# Fitting a nanobody to a nitrite reductase subunit

A tryptophan near the end of the chain was the landmark of this site on the target, the small subunit of an assimilatory nitrite reductase (NAD(P)H) from Chloroflexota. The binder was a 119-residue nanobody. All structures and binding outcomes described here were computed, not measured.

Target sequence: MTVAKVALPSPCNARQYIIHDSSRYATICTMARDIVRVAAYHDIPPGRMIYVEIDGLPIALANVAGVIYAFSDSCRHEGGPLSSGVLIGETVTCPWHGWTYNVRTGKAIVPPVGIRIPTYETRIEGNDVFVVLDWPD

Starting nanobody: QVQLVESGGGLVQAGGSLRLSCGASGTIFRIYLMGWYRQASGKQRELVASIRSSGRIDYADSVKGRFTISRDNAKNTVYLQMNSLKPEDTAVYYCKAVSTYYGDLAAYWGQGTQVTVSS

A model of the two together, with the target as the first chain:
């Protein structure tokens, strides 16, 4: 019912790597994180997909047996709208040229070419679906 | 692909102001986020302020009320107005932009501009 304001931690995510002119490691705070409500859970029945956007970033939401998966709506082949394709189990097929992806991992299945679509963490709070967007560094 | 150039850094007395600019050039499709980060000597780089293409703005707690981020979409330029500067604001300030590259989000960074706040 009422979603308490999500008290998000600092948008900074720590990461460790080797500093160029020394052999020590440093933790760098370079990422921003957005947690965005994108849909009502009941609007995405099992076996269905919907299209949503975060700042114009195209995202597909797929309900697979009650679990919501979020991934780029833009097919890696030529940008076809994956949310308008076919969802069977954990597999989405682009409606343009039939490229097929696993919605959990984003990995291309057909053709099996080592290409992935971006995937995003989801959080469900009551009837609210949130997407976690970690801006890259 | 995308190149970022910062300017506007320098030496200023505590309590003073500076305005940083960051221009983006190159092959630019959509920029989803622009922001400023800073790294003080011996410390980790931290977020200072970011602005999304939607207009959403976030600030680090340490700069709220003193710094203002803004963006000129026509010029692909982001600004950071820094007021009431303190010695603890001394750092190299880096511009960041996030755009797409072959369907994935990609971050681009400038080379940094030094800001030094003296007592």

Residues are numbered sequentially along each chain, not by an antibody scheme. The target's Trp135, Pro136 and Leu57 formed a hydrophobic patch, initially covered by the binder's Tyr32 and Leu33 from CDR1 and Val98, Leu105 and Ala107 from CDR3. The arginines and serines of CDR2 faced the target's acidic Asp34 and Asp55. Each round tested a mutation on the incumbent, the best design up to that point.

## Round 1: S54T

With S54T installed, the nanobody was predicted to be an inferior binder. Ser54 in CDR2 had hydrogen-bonded to the target's Asp55, whereas threonine only rested against it. Threonine also has a hydroxyl, but its branching methyl group may have turned that hydroxyl away from the acid. The starting design remained the incumbent.

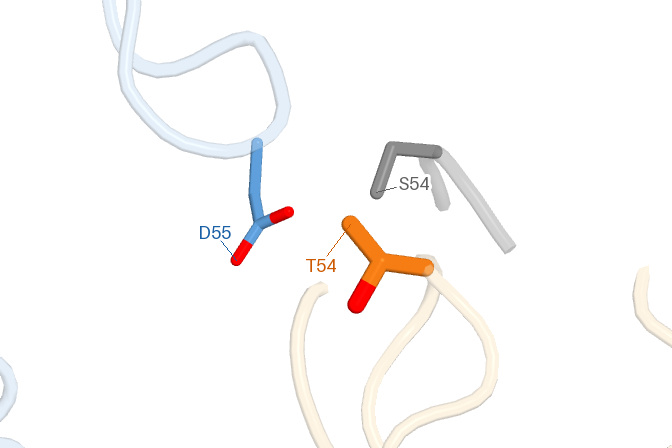
S54T beside the target's Asp55, with the old side chain in gray, the new one in orange and the target in blue. Throughout, dashed lines are the polar contacts of just the one model drawn; the description keeps to bonds found in a majority of the models.

## Round 2: Y32I

In the computed complex, the Y32I variant bound more favorably than the incumbent. Tyr32 in CDR1 had lain against the target's Gly56, Leu57 and Trp135, and isoleucine kept the contacts with Leu57 and Trp135.

The binder also moved. Its Arg30 gained a hydrogen bond to the backbone of target Gly56, while its Tyr102 switched a backbone hydrogen bond from target Arg76 to Ser72 and came against Ser74. A compact aliphatic side chain may have let the loops settle better around the hydrophobic patch. Y32I was carried forward.

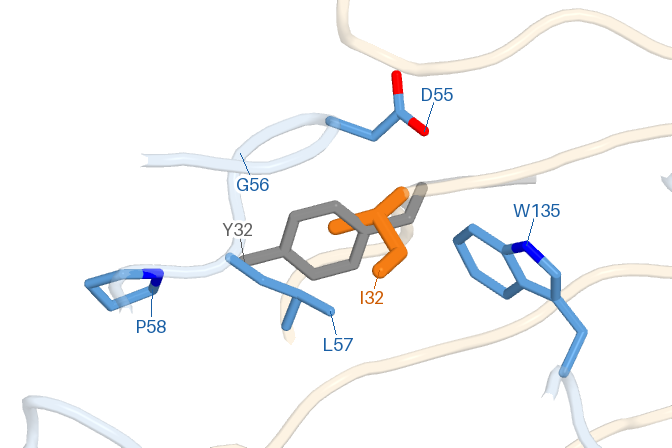
Y32I with the target's Gly56, Leu57 and Trp135.

## Round 3: Y102V

Once the binder acquired Y102V, the modeled complex was less stable. Tyr102 in CDR3 had spread across a target loop, touching Ser74, Cys75, Arg76, Glu78 and Gly79. Valine retained only the packing against Ser74, and as the pose changed, its backbone hydrogen bond moved from target Ser72 to Arg76. It was probably too short to cover this surface, and tyrosine stayed.

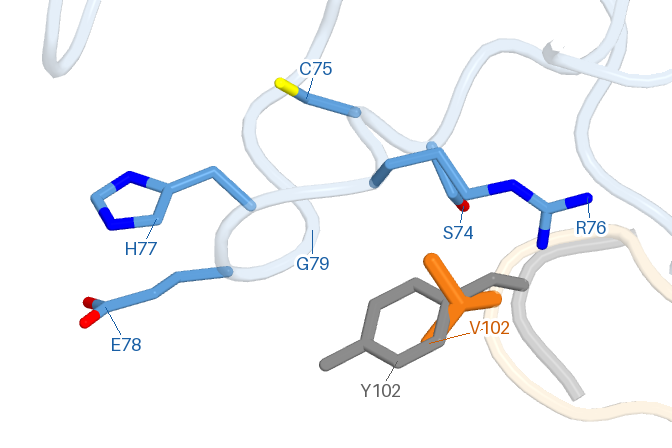
Y102V and the target loop from Ser74 to Gly79.

## Round 4: G103R

When G103R was modeled, the complex was greatly destabilized. The backbone of Gly103 in CDR3 had hydrogen-bonded to the target's Tyr120. The arginine variant could not be placed reliably, so its contacts were unknown. Glycine fits tight spaces and adopts backbone angles that other residues resist, and either property might have mattered. The mutation was discarded.

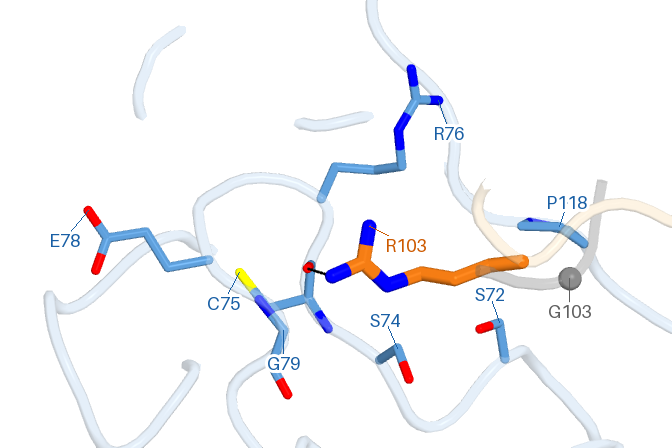
G103R with target residues including Ser72, Arg76, Glu78 and Pro118.

## Round 5: Y102G

The Y102G variant was predicted to be a weaker binder than the incumbent. In an altered pose, glycine kept the backbone hydrogen bond to the target's Ser72 and added one to Arg76, but the ring's packing along the target loop disappeared. Backbone bonding apparently could not replace that coverage, so Tyr102 was retained.

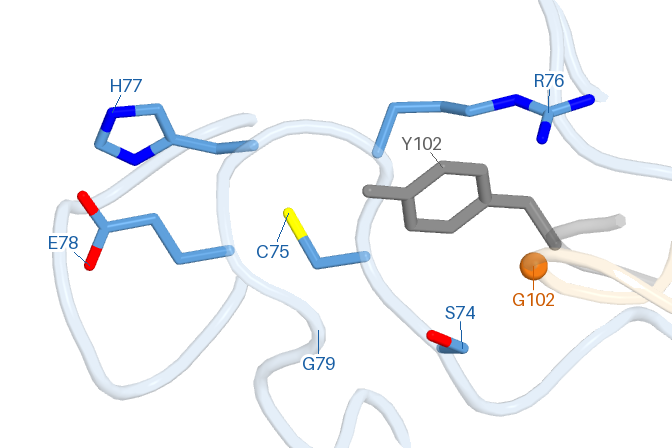
Y102G alongside target residues Ser74 through Gly79.

## Round 6: K96F

With K96F in place, the nanobody was expected to be a far inferior binder. Lys96, at the base of CDR3, had donated a hydrogen bond to the backbone of the target's Pro136. Phenylalanine found no lasting contact, and the binder shifted. A phenyl ring cannot replace an amino group as the partner of a backbone carbonyl, and its bulk may also have disturbed CDR3. Lysine was kept.

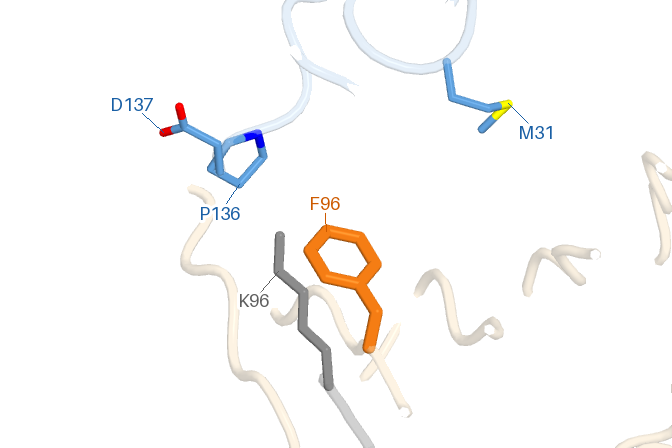
K96F with the target's Met31, Pro136 and Asp137.

## Round 7: S54Q

In the model, the S54Q variant bound about as favorably as the incumbent. Serine's hydrogen bond to the target's Asp55 gave way to one between glutamine and target Glu53. In the adjusted pose, the longer side chain also leaned on the target's Asp55 and Gly56. This looked like an even exchange of acidic partners, and the incumbent stood.

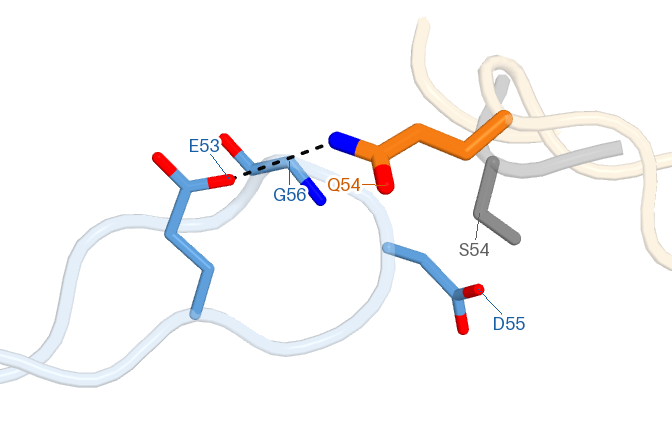
S54Q near the target's Glu53, Asp55 and Gly56.

## Round 8: R56G

After the binder acquired R56G, the complex was computed to be less stable. Arg56 in CDR2 had formed a salt bridge with the target's Asp34, while glycine made no persistent contact. The binder moved, drawing its Arg52 off target Trp135 and its Tyr102 off target Glu78. The lost charge pair, a more flexible CDR2, or both could have been responsible. The mutation was dropped.

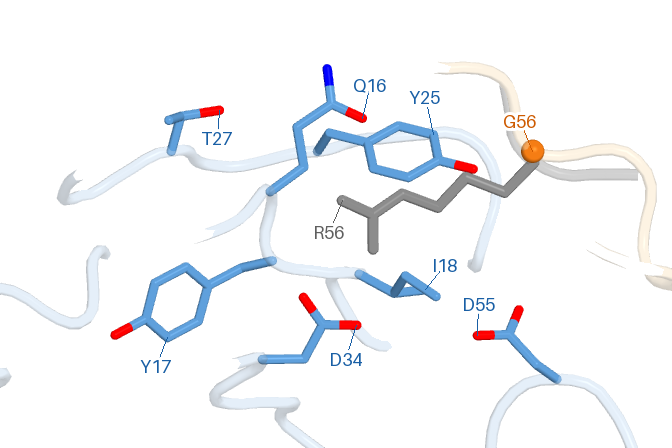
R56G with target residues including Thr27, Asp34 and Asp55.

## Round 9: S54K

When S54K was modeled, the stability of the complex was essentially unaffected. As the pose adjusted, lysine traded serine's hydrogen bond to the target's Asp55 for a salt bridge with Glu53, and lay along Asp55 and Gly56. Exposed salt bridges often gain little because both charges must shed water, which may explain the tie. The binder kept Ser54.

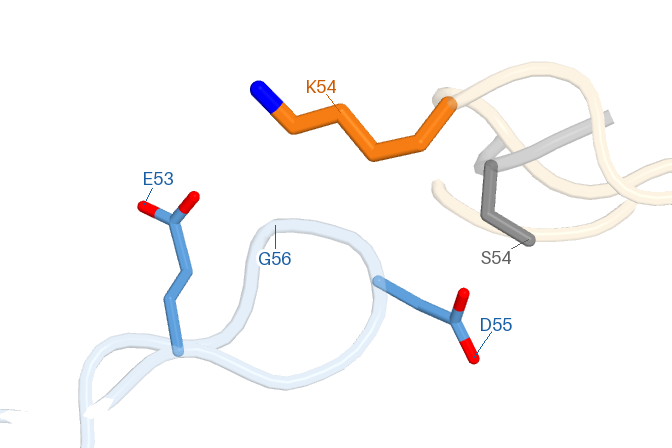
S54K beside Glu53, Asp55 and Gly56 of the target.

## Round 10: Y101F

The Y101F variant was little different from the incumbent in predicted binding. Tyr101 in CDR3 had only grazed the target's Arg76, and phenylalanine did the same despite a shift in pose. The hydroxyl seemed to contribute little at this fringe of the interface. The mutation was not adopted.

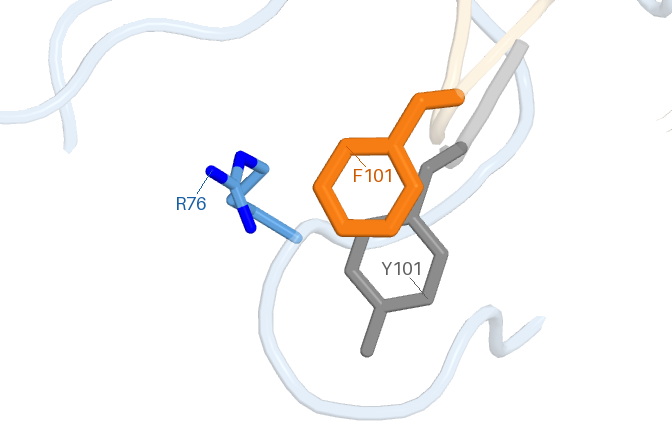
Y101F and the target's Arg76.

## Round 11: Y102N

With Y102N installed, the design was an inferior binder in the prediction. Asparagine hydrogen-bonded to the target's Ser74 but gave up tyrosine's broad packing and its backbone bond to Ser72.

The binder repositioned, and its Ile32 and the backbone of its Ser54 gained contacts with target Asp55. However, binder Arg30 lost its hydrogen bond to target Gly56, binder Arg52 its salt bridge with target Asp55, and binder Gly103 its bond to target Tyr120. A small polar group apparently could not hold the arrangement that the ring had supported. Tyrosine stayed.

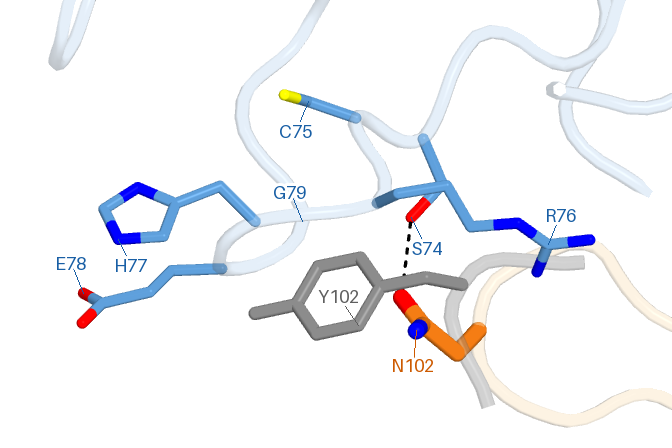
Y102N with the target's Ser74 to Gly79 loop.

## Round 12: L105F

In the computed complex, the L105F variant bound more favorably than the incumbent. Leu105 in CDR3 had nestled against the target's Leu57, Trp135 and Pro136. Phenylalanine kept these partners and also reached Leu133, suggesting that the larger ring filled the hydrophobic patch more completely.

In the new pose, target Asp55 gained a hydrogen bond to its backbone from binder Arg30, contact with binder Ile32 and a salt bridge with binder Arg56. The binder's Arg52 lost its salt bridge to that aspartate and its contact with target Trp135, and binder Tyr102 left target Glu78. L105F was carried forward, making Y32I+L105F the incumbent.

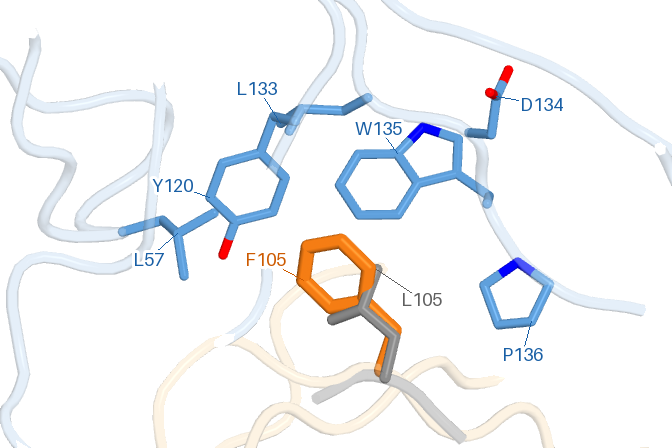
L105F among the target's Leu57, Leu133, Trp135 and Pro136.

## Round 13: G103A

Once the binder took on G103A, the predicted complex was much less stable. Glycine's backbone had bonded to the target's Tyr120, but no dependable arrangement emerged with alanine. Since alanine adds only a methyl group, arginine's charge and length were probably not needed to explain round 4. Glycine was retained.

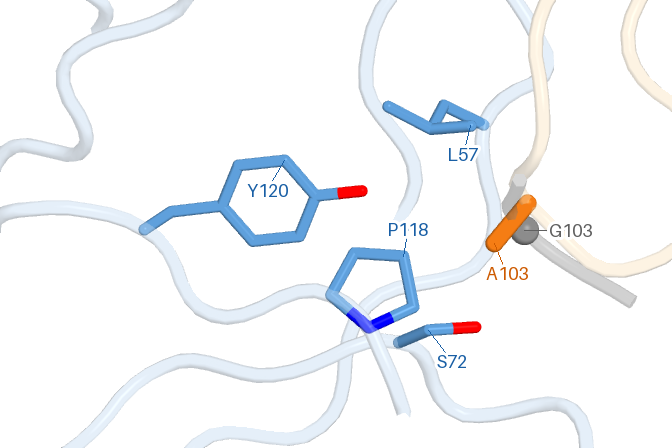
G103A with the target's Leu57, Ser72, Pro118 and Tyr120.

## Round 14: G103Q

When G103Q was modeled, the complex was severely destabilized. The binder's placement became too uncertain to tell whether the backbone bond to target Tyr120 survived. Charged, small and neutral polar replacements had now fared alike, pointing to a need for glycine's minimal size or backbone freedom. The incumbent was unchanged.

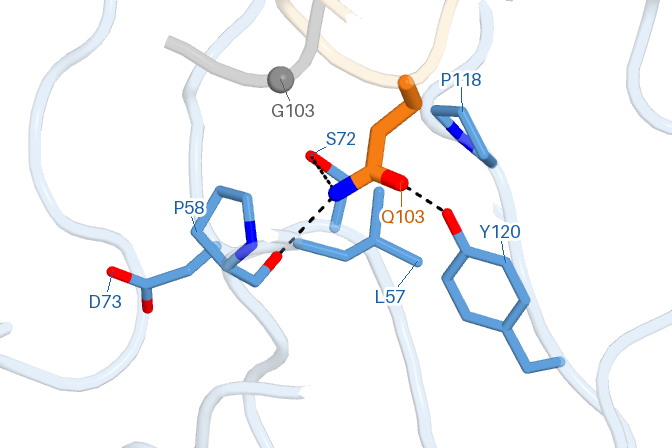
G103Q with target residues including Leu57, Ser72, Asp73 and Tyr120.

## Round 15: V98W

The V98W variant was predicted to be a much weaker binder than the incumbent. Val98 in CDR3 had sat against the target's Trp135 and Pro136, and the tryptophan variant yielded no trustworthy structure of the complex. There were thus no new contacts to explain the result, although an indole could easily have overcrowded a space suited to valine. Val98 was kept.

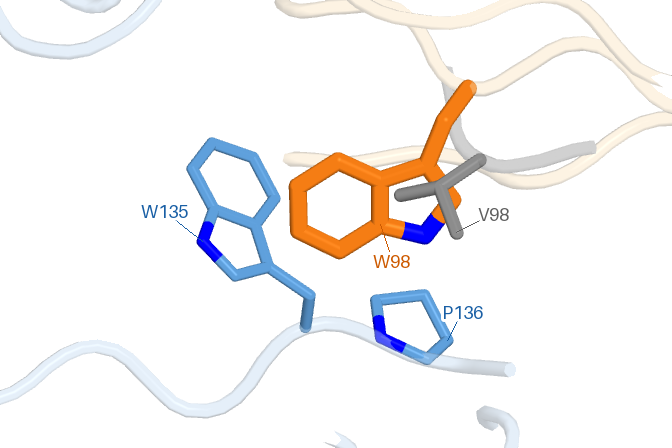
V98W beside the target's Trp135 and Pro136.

## Round 16: R56A

With R56A installed, the nanobody was predicted to be a roughly equivalent binder. Arg56 had formed salt bridges with the target's Asp34 and Asp55, and alanine held no consistent contact. The binder's Arg30 and Ser53 also lost hydrogen bonds to the backbones of target Gly56 and Asp55, respectively.

Meanwhile, binder Arg52 regained its salt bridge with target Asp55 and settled against Asp34 and Trp135, which may have compensated. The contrast with R56G could reflect glycine's flexibility, but the two mutations were made on different incumbents. Arg56 stayed.

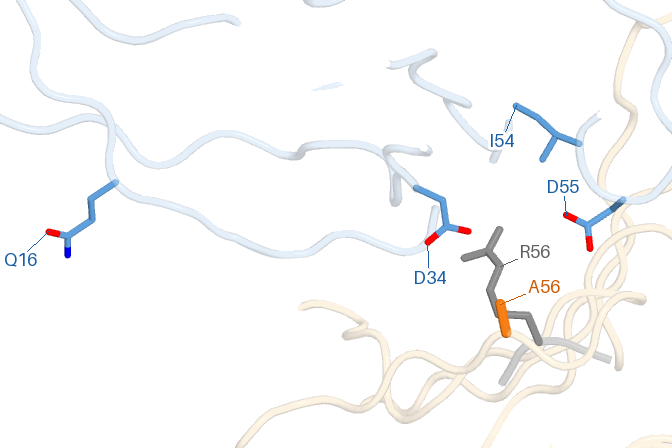
R56A with the target's Gln16, Asp34, Ile54 and Asp55.

## Round 17: Y102H

In the model, the Y102H variant bound far less favorably than the incumbent. Histidine kept the backbone bond to the target's Ser72 and the contact with Arg76, and it hydrogen-bonded to Ser74, but it no longer touched Cys75. Elsewhere, binder Arg52 gained contact with target Trp135, and binder Arg56 lost its salt bridge with target Asp55. The smaller, more polar ring may have covered the loop less well, though these modest changes did not account for so large a drop. The mutation was rejected.

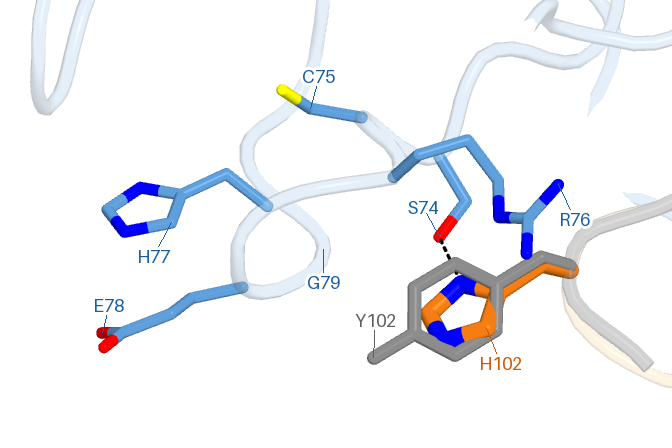
Y102H and the target segment from Ser74 to Gly79.

## The resulting design

The best design overall was Y32I+L105F. Its predicted binding was far better than that of the starting nanobody, although confidence in the modeled interface was only moderate.

Final nanobody: QVQLVESGGGLVQAGGSLRLSCGASGTIFRIILMGWYRQASGKQRELVASIRSSGRIDYADSVKGRFTISRDNAKNTVYLQMNSLKPEDTAVYYCKAVSTYYGDFAAYWGQGTQVTVSS

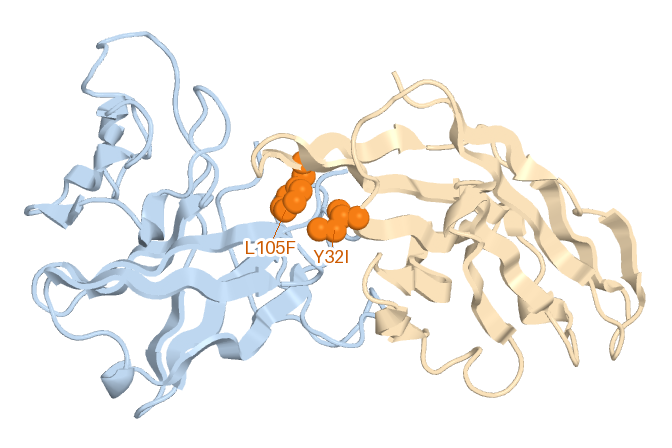
The whole final complex, with the target in pale blue, the binder in pale orange and the Y32I+L105F side chains as orange spheres.

## What this target wants from a binder

The predictions favored hydrophobic side chains of well-matched size over the target's Leu57, Leu133, Trp135 and Pro136. On the binder, this meant a compact isoleucine at 32, a larger phenylalanine at 105 and a small valine at 98. CDR3 also fared best with Lys96 bonding to the backbone of target Pro136, Tyr102 covering target Ser74 to Arg76, and Gly103 offering its backbone to target Tyr120.

Facing the target's Asp34, Glu53 and Asp55, the predictions favored a polar, positively charged CDR2 but allowed some latitude. Binder position 54 accepted serine, glutamine or lysine, each of which bonded to an acidic residue. Position 56 tolerated alanine in a design where binder Arg52 engaged the aspartates, and peripheral position 101 in CDR3 took either tyrosine or phenylalanine.

The models disfavored threonine at 54, glycine at 56 and every smaller replacement tried for Tyr102. The mutations most worth avoiding, by their predicted cost, were histidine at 102, phenylalanine at 96, tryptophan at 98 and each side chain tried at 103, even a single methyl group.